# Side-chain swaps in a minibinder against swinepox virus protein C9

The starting design was a helical minibinder of 92 residues, set against the uncharacterized protein C9 of swinepox virus.

Target sequence: MNRNMWIVLSCVLYMIYICNGRDVLLYPPHKKTNKVIVKCNGYTNSTYSILYWMVGNNNTFVEQLNSDHYKEKKYNSTEKNEHMYKLRTDLIIYNITSEMEMTKLTCVLSDIYTPIKASIILNNLWSCLNTTQV

Starting binder sequence: NHVSIKELLKRALEFLDAIKDKVTEGQEFLHRTLVARSQAVLRELEEAGDDDIDDDDERQQVLKILRVVGMLAIYVKGDEASRRFLATVKAQ

Predicted starting complex, target first:
């Protein structure tokens, strides 16, 4: 068994491990505006899961921010089928500054087990997209 | 028996405090967000002078937080008080 087969098997086993019936997907806007909405969808097989945003490298919850710039809109879960639930929470950013564009934004799906997370820095996305527009 | 959302939030925060030193590393963010969200809703209710939430969508979101608190407390402590709390929340 060669090295490339072991690499592929390791990646598959890792993907199976992290995709154990749970997922978190981010839908950031492609362009900066004065009201930026970053959507987060969570997928879970448990009714005891919650989905939430954290802001910054210190992982601060939106409820703990004393800022008019960040709001979170939480949605009630919807059942996709008997064993799968979709969760949604939106991070809403008003009057985004350059510092805020560099701030890590993390969406977390938590239950009584290890959480799964997805993160983005909006400046990284927008800088990449602007480069491809040349 | 009806129990107000305000009373359930107070009980939830008591459970969350009782387990704070017993949660695993994987449960730490869950515990922190449950505390933060429960405190935020309780603060809003106290400022408004309300005991309950009238909007059904908002009420269901808070009841979900409370169910997750109950489940975490059962998982960590496994005592009858935690099971009764979850049962009470589910009856609302």
């Amino acid at each position: 068994m060669n090295r490339n087969m072991w690499i592929v098997l390791s990646c598959v086993l890792y993907m199976i491990y992290i995709c154990n019936g749970r997922d978190v997907l981010l839908y950031p806007p492609h362009k900066k505006t004065n009201k930026v909405i970053v959507k987060c969808n969570g997928y879970t097989n448990s009714t005891y899961s919650i989905l939430y945003w954290m802001v910054g490298n210190n992982n601060t919850f939106v409820e703990q921010l004393n800022s008019d710039h960040y709001k979170e809109k939480k949605y009630n879960s919807t059942e996709k089928n008997e064993h799968m639930y979709k969760l949604r929470t939106d991070l809403i950013i008003y009057n985004i500054t350059s510092e805020m564009e560099m701030t890590k934004l993390t969406c977390v799906l938590s239950d009584i087990y290890t959480p799964i997370k997805a993160s983005i820095i909006l400046n990284n996305l927008w800088s990449c997209l602007n480069t491809t527009q040349v | 028996n009806h129990v107000s959302i305000k009373e359930l939030l107070k009980r939830a925060l008591e459970f969350l405090d009782a387990i704070k030193d017993k949660v695993t590393e994987g449960q730490e963010f869950l515990h922190r967000t449950l505390v933060a969200r429960s405190q935020a809703v309780l603060r809003e209710l106290e400022e408004a002078g309300d005991d309950d939430i009238d909007d059904d969508d908002e009420r269901q979101q808070v009841l979900k937080i409370l169910r997750v608190v109950g489940m975490l407390a059962i998982y960590v402590k496994g005592d009858e008080a935690s099971r009764r709390f979850l049962a009470t929340v589910k009856a609302q």

Every complex described here was modelled, and every binding outcome is a prediction drawn from those models, not a measurement.

The binder met the target with its second and third helices. On helix 2, F29, L30, R32 and T33 covered a largely hydrophobic surface that included target I50, Y52, M54 and F61. Binder Q27 hydrogen-bonded to the backbone of target I112, and binder R37 formed salt bridges with target E63 and E72. On helix 3, Q61 and K64 hydrogen-bonded to the target backbone, while later turns rested on target Y48, I50 and I112.

Each candidate was made from, and compared with, the current lead, which at first was the starting design.

## A36N and Q61S

Swapping in A36N and Q61S gave a poorer predicted binder. Binder residue 36 shifted from target Q64 to F61. Binder Q61 had lain against target K74 and hydrogen-bonded to its backbone, whereas serine made no stable contact. Serine was probably too short, although either swap could have contributed.

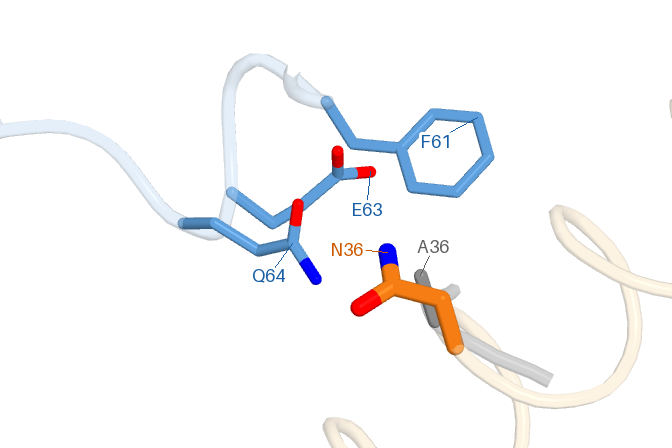
A36N beside target F61, E63 and Q64, with the old side chain gray, the new one orange and target residues blue. The close-ups each come from a single predicted structure, whose polar contacts are dashed; a bond that most other predictions lack is treated as absent in the text.

## R32Y

On its own, R32Y made a far poorer predicted binder. Both side chains touched target F61 from helix 2, but binder Q27 lost its hydrogen bond to target I112, and binder L30 left target S110. The rigid ring may have unsettled the helix, despite new hydrogen bonds elsewhere.

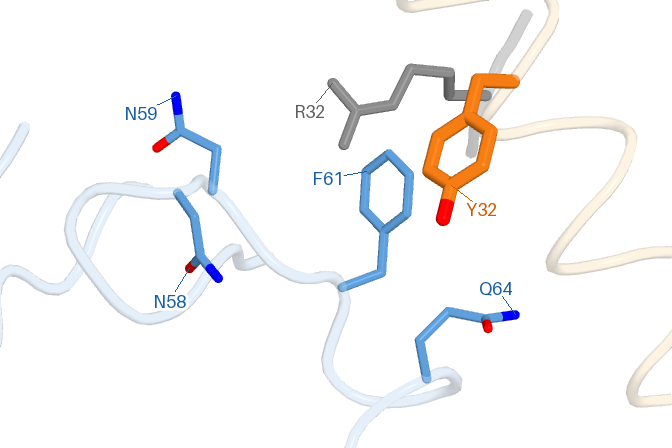
R32Y with target N58, N59, F61 and Q64.

## F29L and A40K

The candidate with F29L and A40K was a better predicted binder and became the current lead. Phenylalanine had touched target M54 and K117; leucine sat among target Y52, M54, F61 and V108, suggesting a better fit to this hydrophobic patch. Lysine kept alanine's contact with target E63 and placed a positive charge near that acid. Either swap, or both, could explain the gain.

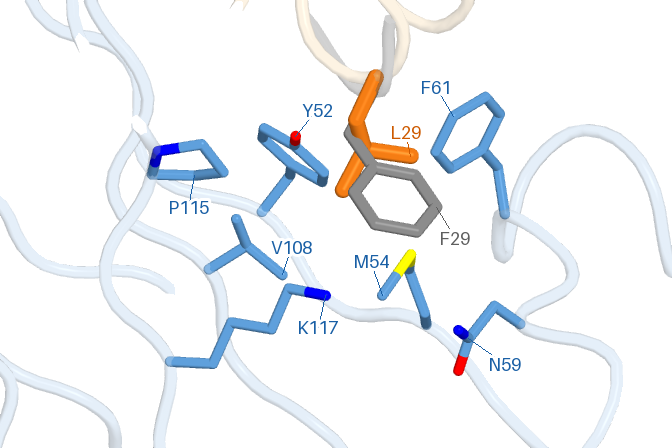
F29L with target Y52, M54, F61, V108 and K117.

## Q60M and Y75L

Together, Q60M and Y75L on helix 3 produced a much poorer predicted binder. Binder residue 60 still only grazed target N76, and residue 75 still rested on target I112. Those contacts explained little, though binder Q27 and Q61 both lost hydrogen bonds to the target backbone.

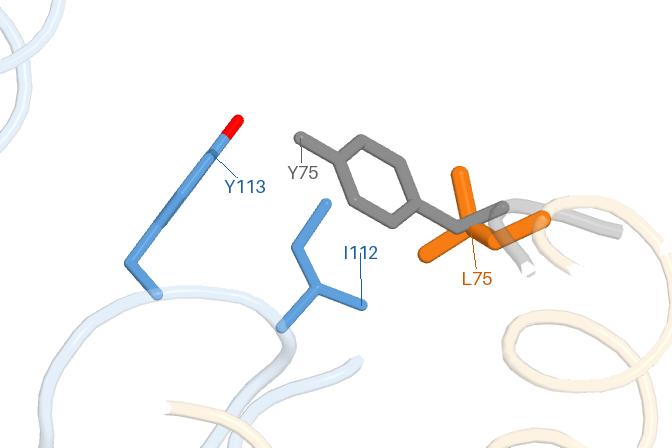
Y75L beside target I112 and Y113.

## R37K, K40T and R67L

Combining R37K, K40T and R67L left predicted binding about the same, and the current lead stayed. Binder K37 formed a salt bridge with target E63, while T40 and L67 kept the contacts with target E63 and Y48. Binder L29 slipped off target M54 and F61, so gains and losses may have cancelled.

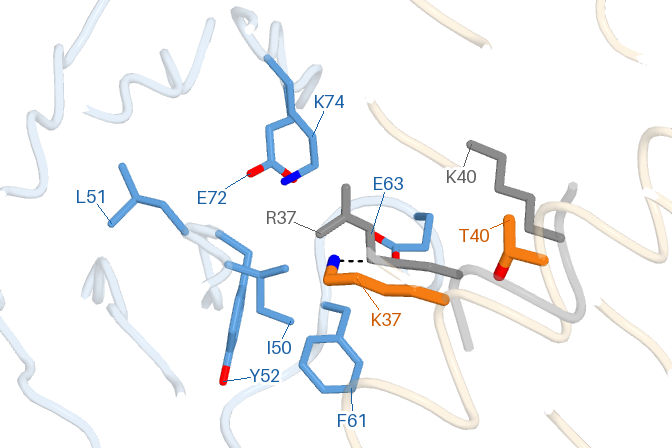
R37K and K40T near target Y52, E63, E72 and K74.

## G26S, R32V and Y75F

With G26S, R32V and Y75F, the candidate was a far poorer predicted binder. Serine pressed on target T114, which glycine had only brushed, and neighbouring binder Q27 lost its hydrogen bond to target I112. Valine and phenylalanine kept the contacts with target F61 and I112. Crowding at position 26 was one possible cause among the three swaps.

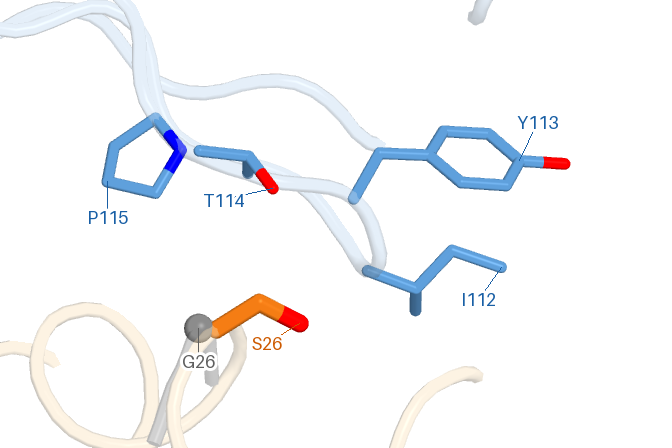
G26S beside target I112, Y113, T114 and P115.

## Q60H

The single swap Q60H gave a comparable predicted binder and was not kept. Histidine lay against target N76, which glutamine had scarcely reached, and binder Q61 moved its hydrogen bond from the backbone of target K74 to that of target Y75. Closer contact at this polar edge seemed to add little.

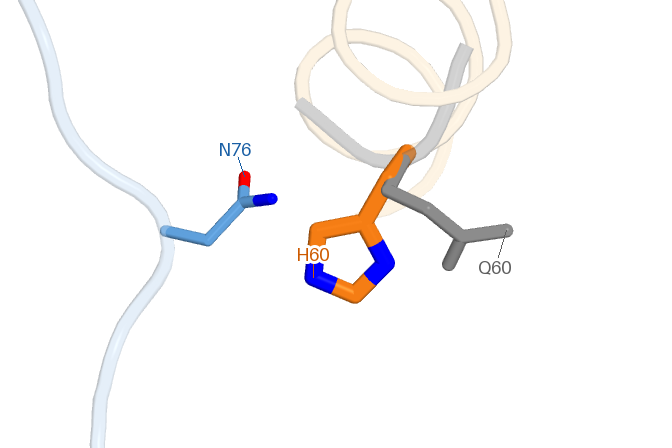
Q60H next to target N76.

## R32E, T33M and D50E

The swaps R32E, T33M and D50E yielded a slightly better predicted binder, and all were carried forward. Methionine kept threonine's contacts with target Y52 and F61 and also reached target I50, as might suit a longer, nonpolar side chain. Binder E32 stayed on target F61, while binder E50, in a loop, made no lasting contact. Binder R37 also gained a salt bridge with target E72. No single swap could be credited.

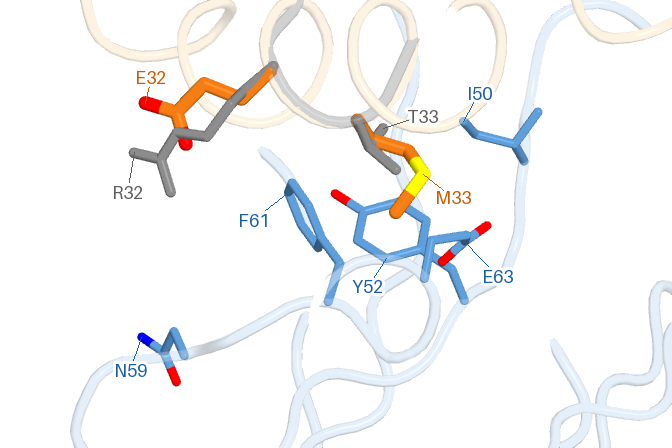
T33M and R32E with target I50, Y52, N59, F61 and E63.

## H2K and M33Y

Pairing H2K with M33Y made a far poorer predicted binder. The candidate could not be placed reliably on the target, so its contacts were unknown. Binder H2 had made no stable contact, whereas M33 had nestled against target I50, Y52 and F61. An oversized ring at position 33 was therefore the likelier cause.

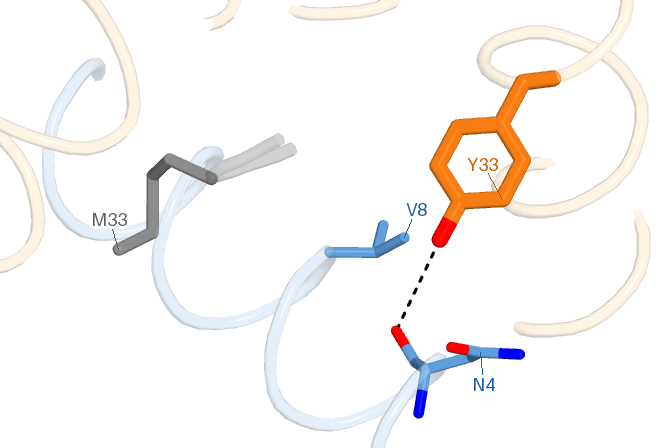
M33Y with target N4 and V8, the earlier binder overlaid on the candidate's pose.

## Y75V

Y75V alone gave a slightly better predicted binder, which became the current lead. Tyrosine had touched target I112, and valine touched both I112 and Y113. Binder L30, M71 and L72 also gained contact with target I112. The compact, branched side chain may have let this target loop settle closer to both helices.

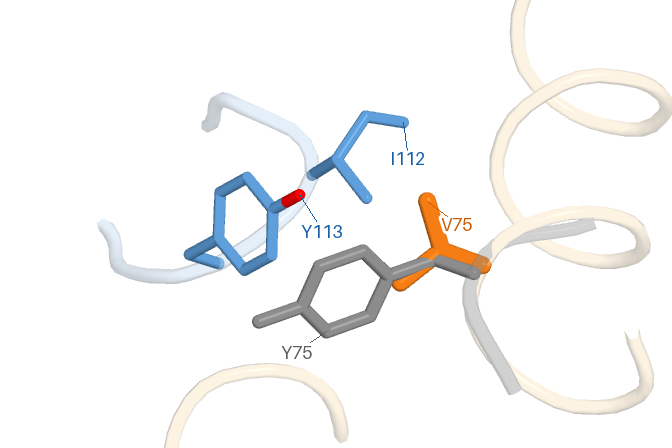
Y75V beside target I112 and Y113.

## E28K and D52E

The candidate carrying E28K and D52E was a better predicted binder and took over as the current lead. Neither position, in helix 2 and a loop respectively, held a stable target contact before or after, and binder L30 and I65 lost contact with target I50. The contacts did not explain the gain; altered overall charge or helix stability was conceivable.

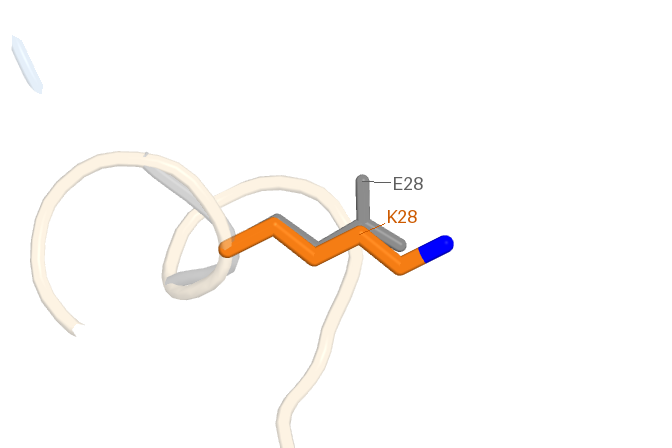
E28K, with no target residue near enough to be drawn.

## T24S and Q61N

T24S with Q61N resulted in a poorer predicted binder. Binder loop residue 24 skimmed target Y113 either way. Asparagine preserved the hydrogen bond to the backbone of target K74 but no longer lay against that residue. As with serine earlier, a shorter side chain at position 61 may have sacrificed useful packing.

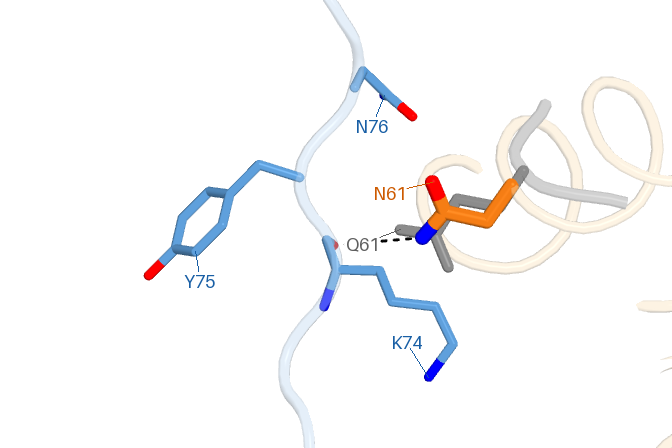
Q61N with target K74, Y75 and N76.

## L30M, E32Y and R37S

Changing helix 2 by L30M, E32Y and R37S gave a far poorer predicted binder. Its position on the target was too uncertain to read contacts from. The swaps removed a leucine touching target S110 and I112 and an arginine bridging target E63 and E72. They also brought back the tyrosine at position 32 that had fared badly alone.

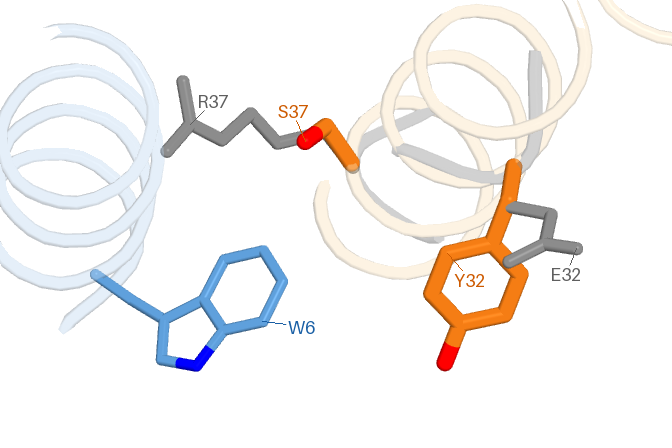
R37S and E32Y with target W6, the earlier binder overlaid on the candidate's pose.

## E32R, Q61E and M71K

After E32R, Q61E and M71K, the candidate was about as good a predicted binder as the current lead, which was retained. Arginine stayed on target F61 and added a hydrogen bond to the backbone of target N59. Lysine kept methionine's contacts with target Y48 and I112. Glutamate lost the hydrogen bond to target K74 but still lay against it, hinting that length mattered more at position 61 than that bond.

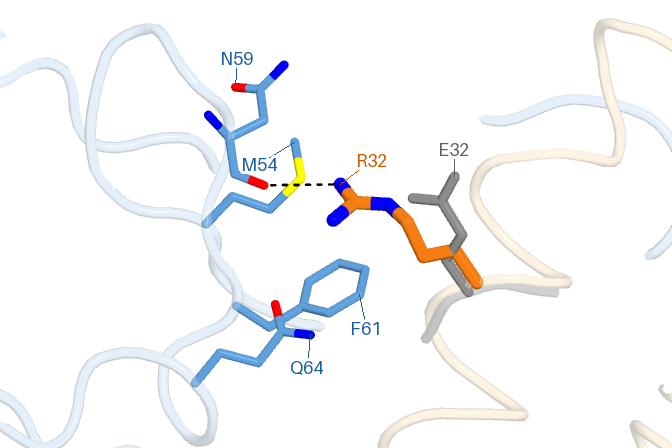
E32R with target M54, N59, F61 and Q64.

## R37S and L86M

R37S and L86M made a poorer predicted binder. Serine hardly reached target E63, giving up arginine's salt bridges with target E63 and E72. Methionine on helix 4 made fuller contact with target Y48 than leucine had, but this apparently could not offset the lost charge pairing.

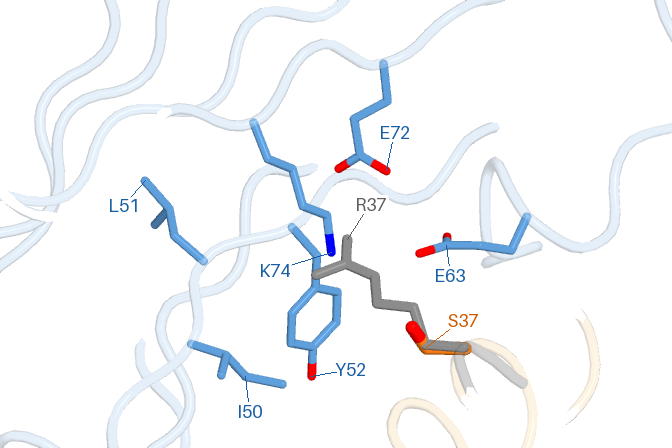
R37S near target Y52, E63, E72 and K74.

## V75M and L86Y

The pair V75M and L86Y gave a poorer predicted binder. Methionine kept valine's contacts with target I112 and Y113, and tyrosine both touched and hydrogen-bonded to target Y48. However, binder L29 left target Y52, and binder R37 lost its salt bridge with target E72. The added bulk may have shifted helix 2.

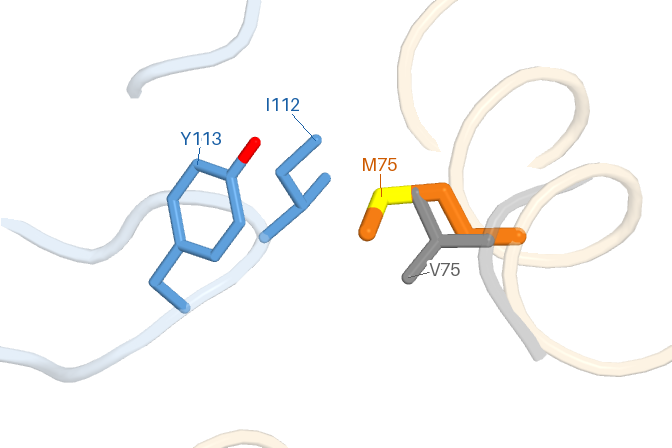
V75M beside target I112 and Y113.

## L30Y and R37K

With L30Y and R37K, the candidate was a much poorer predicted binder. Tyrosine kept leucine's contacts, added target I50 and D111, and hydrogen-bonded to the backbone of target Y48. Lysine paired with target E63 but not E72. Because lysine had been tolerated in an earlier combination, the large ring at position 30 was the stronger suspect, though it was not tested alone.

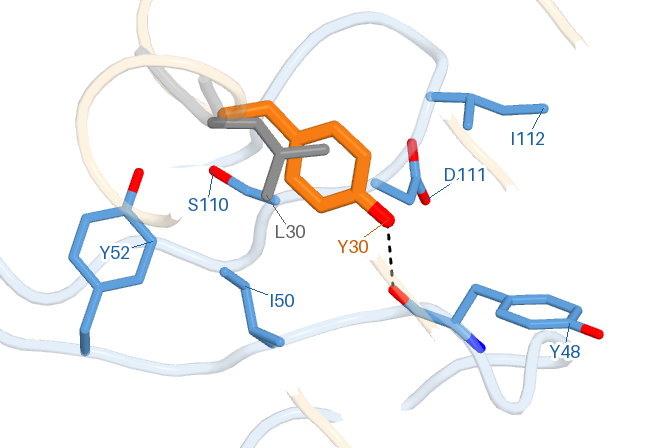
L30Y among target Y48, I50, Y52, S110, D111 and I112.

## G26Y

By itself, G26Y produced a far poorer predicted binder. Glycine had only skirted the target loop, whereas tyrosine pressed on target I112 and Y113. Binder Q27 lost its hydrogen bond to the first and its contact with the second. Like the serine candidate, this suggested that position 26 had little room for a side chain.

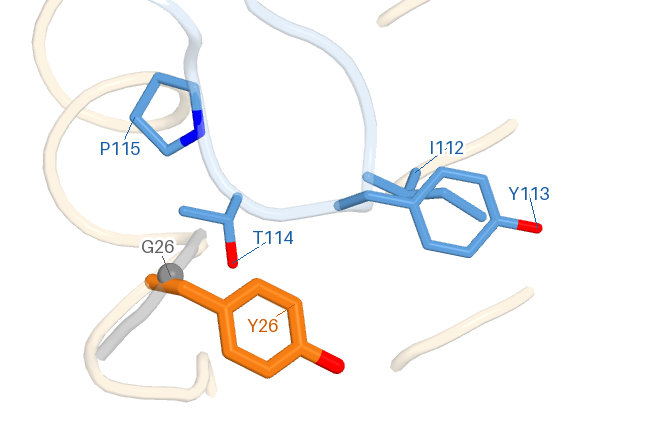
G26Y beside target I112, Y113, T114 and P115.

## H2K and M71K

H2K and M71K left predicted binding essentially unchanged, and neither was kept. Binder residue 2 still had no stable target contact. Lysine at position 71 touched target Y48 and I112 as methionine had, presumably through the nonpolar stretch of its side chain.

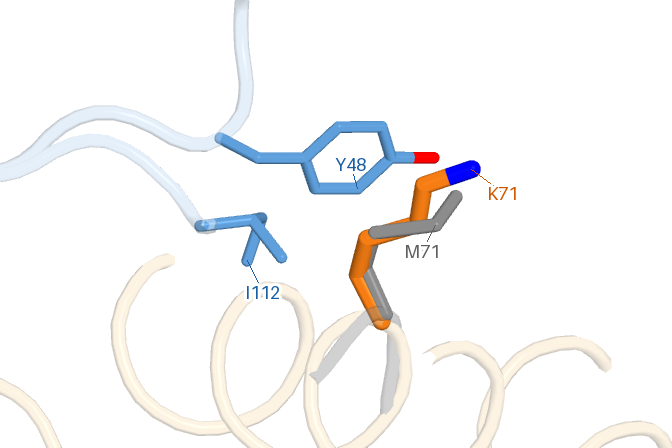
M71K with target Y48 and I112.

## The final design

The best design overall carried E28K, F29L, R32E, T33M, A40K, D50E, D52E and Y75V. It was a far better predicted binder than the start, with a confidently modelled interface.

Final binder sequence: NHVSIKELLKRALEFLDAIKDKVTEGQKLLHEMLVARSQKVLRELEEAGEDEIDDDDERQQVLKILRVVGMLAIVVKGDEASRRFLATVKAQ

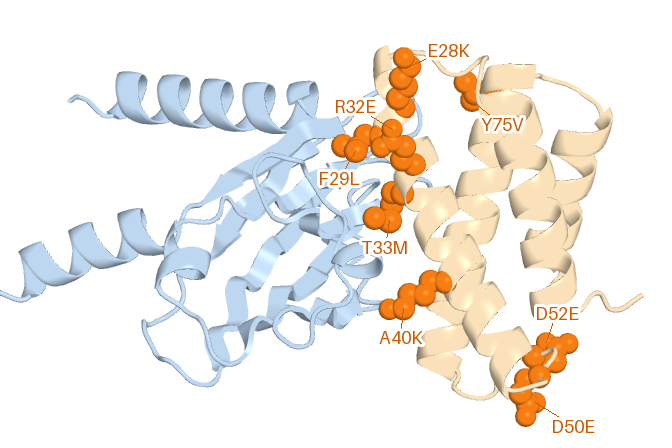
The final complex, with the target pale blue, the binder pale orange and side chains that differ from the start as orange spheres.

## What this target wanted from a binder

The predictions favored medium-sized hydrophobic side chains at the centre of helix 2: L29 among target Y52, M54, F61 and V108, L30 against target S110 and I112, and M33 on target Y52 and F61. On helix 3, they favored compact V75 against target I112 and Y113, with binder V68, M71 and L72 covering target Y48 and I112.

Around this core, the favored designs placed a positive residue at position 37 toward target E63 and E72, and a side chain of glutamine's length at 61 along target K74. Binder Q27 and K64 hydrogen-bonded to the target backbone, and binder K90 to target Y48. Position 32 accepted arginine or glutamate, and 71 accepted methionine or lysine. Binder K28 and E52 were favored as a pair without touching the target.

The predictions disfavored tyrosine at binder positions 26 and 32, and supported keeping glycine at 26. Less certainly, because these swaps came in combinations, they also disfavored tyrosine at 30 or 33, short side chains at 37 or 61, and leucine, phenylalanine or methionine at 75. Extra contacts from a larger side chain were no guarantee of better predicted binding.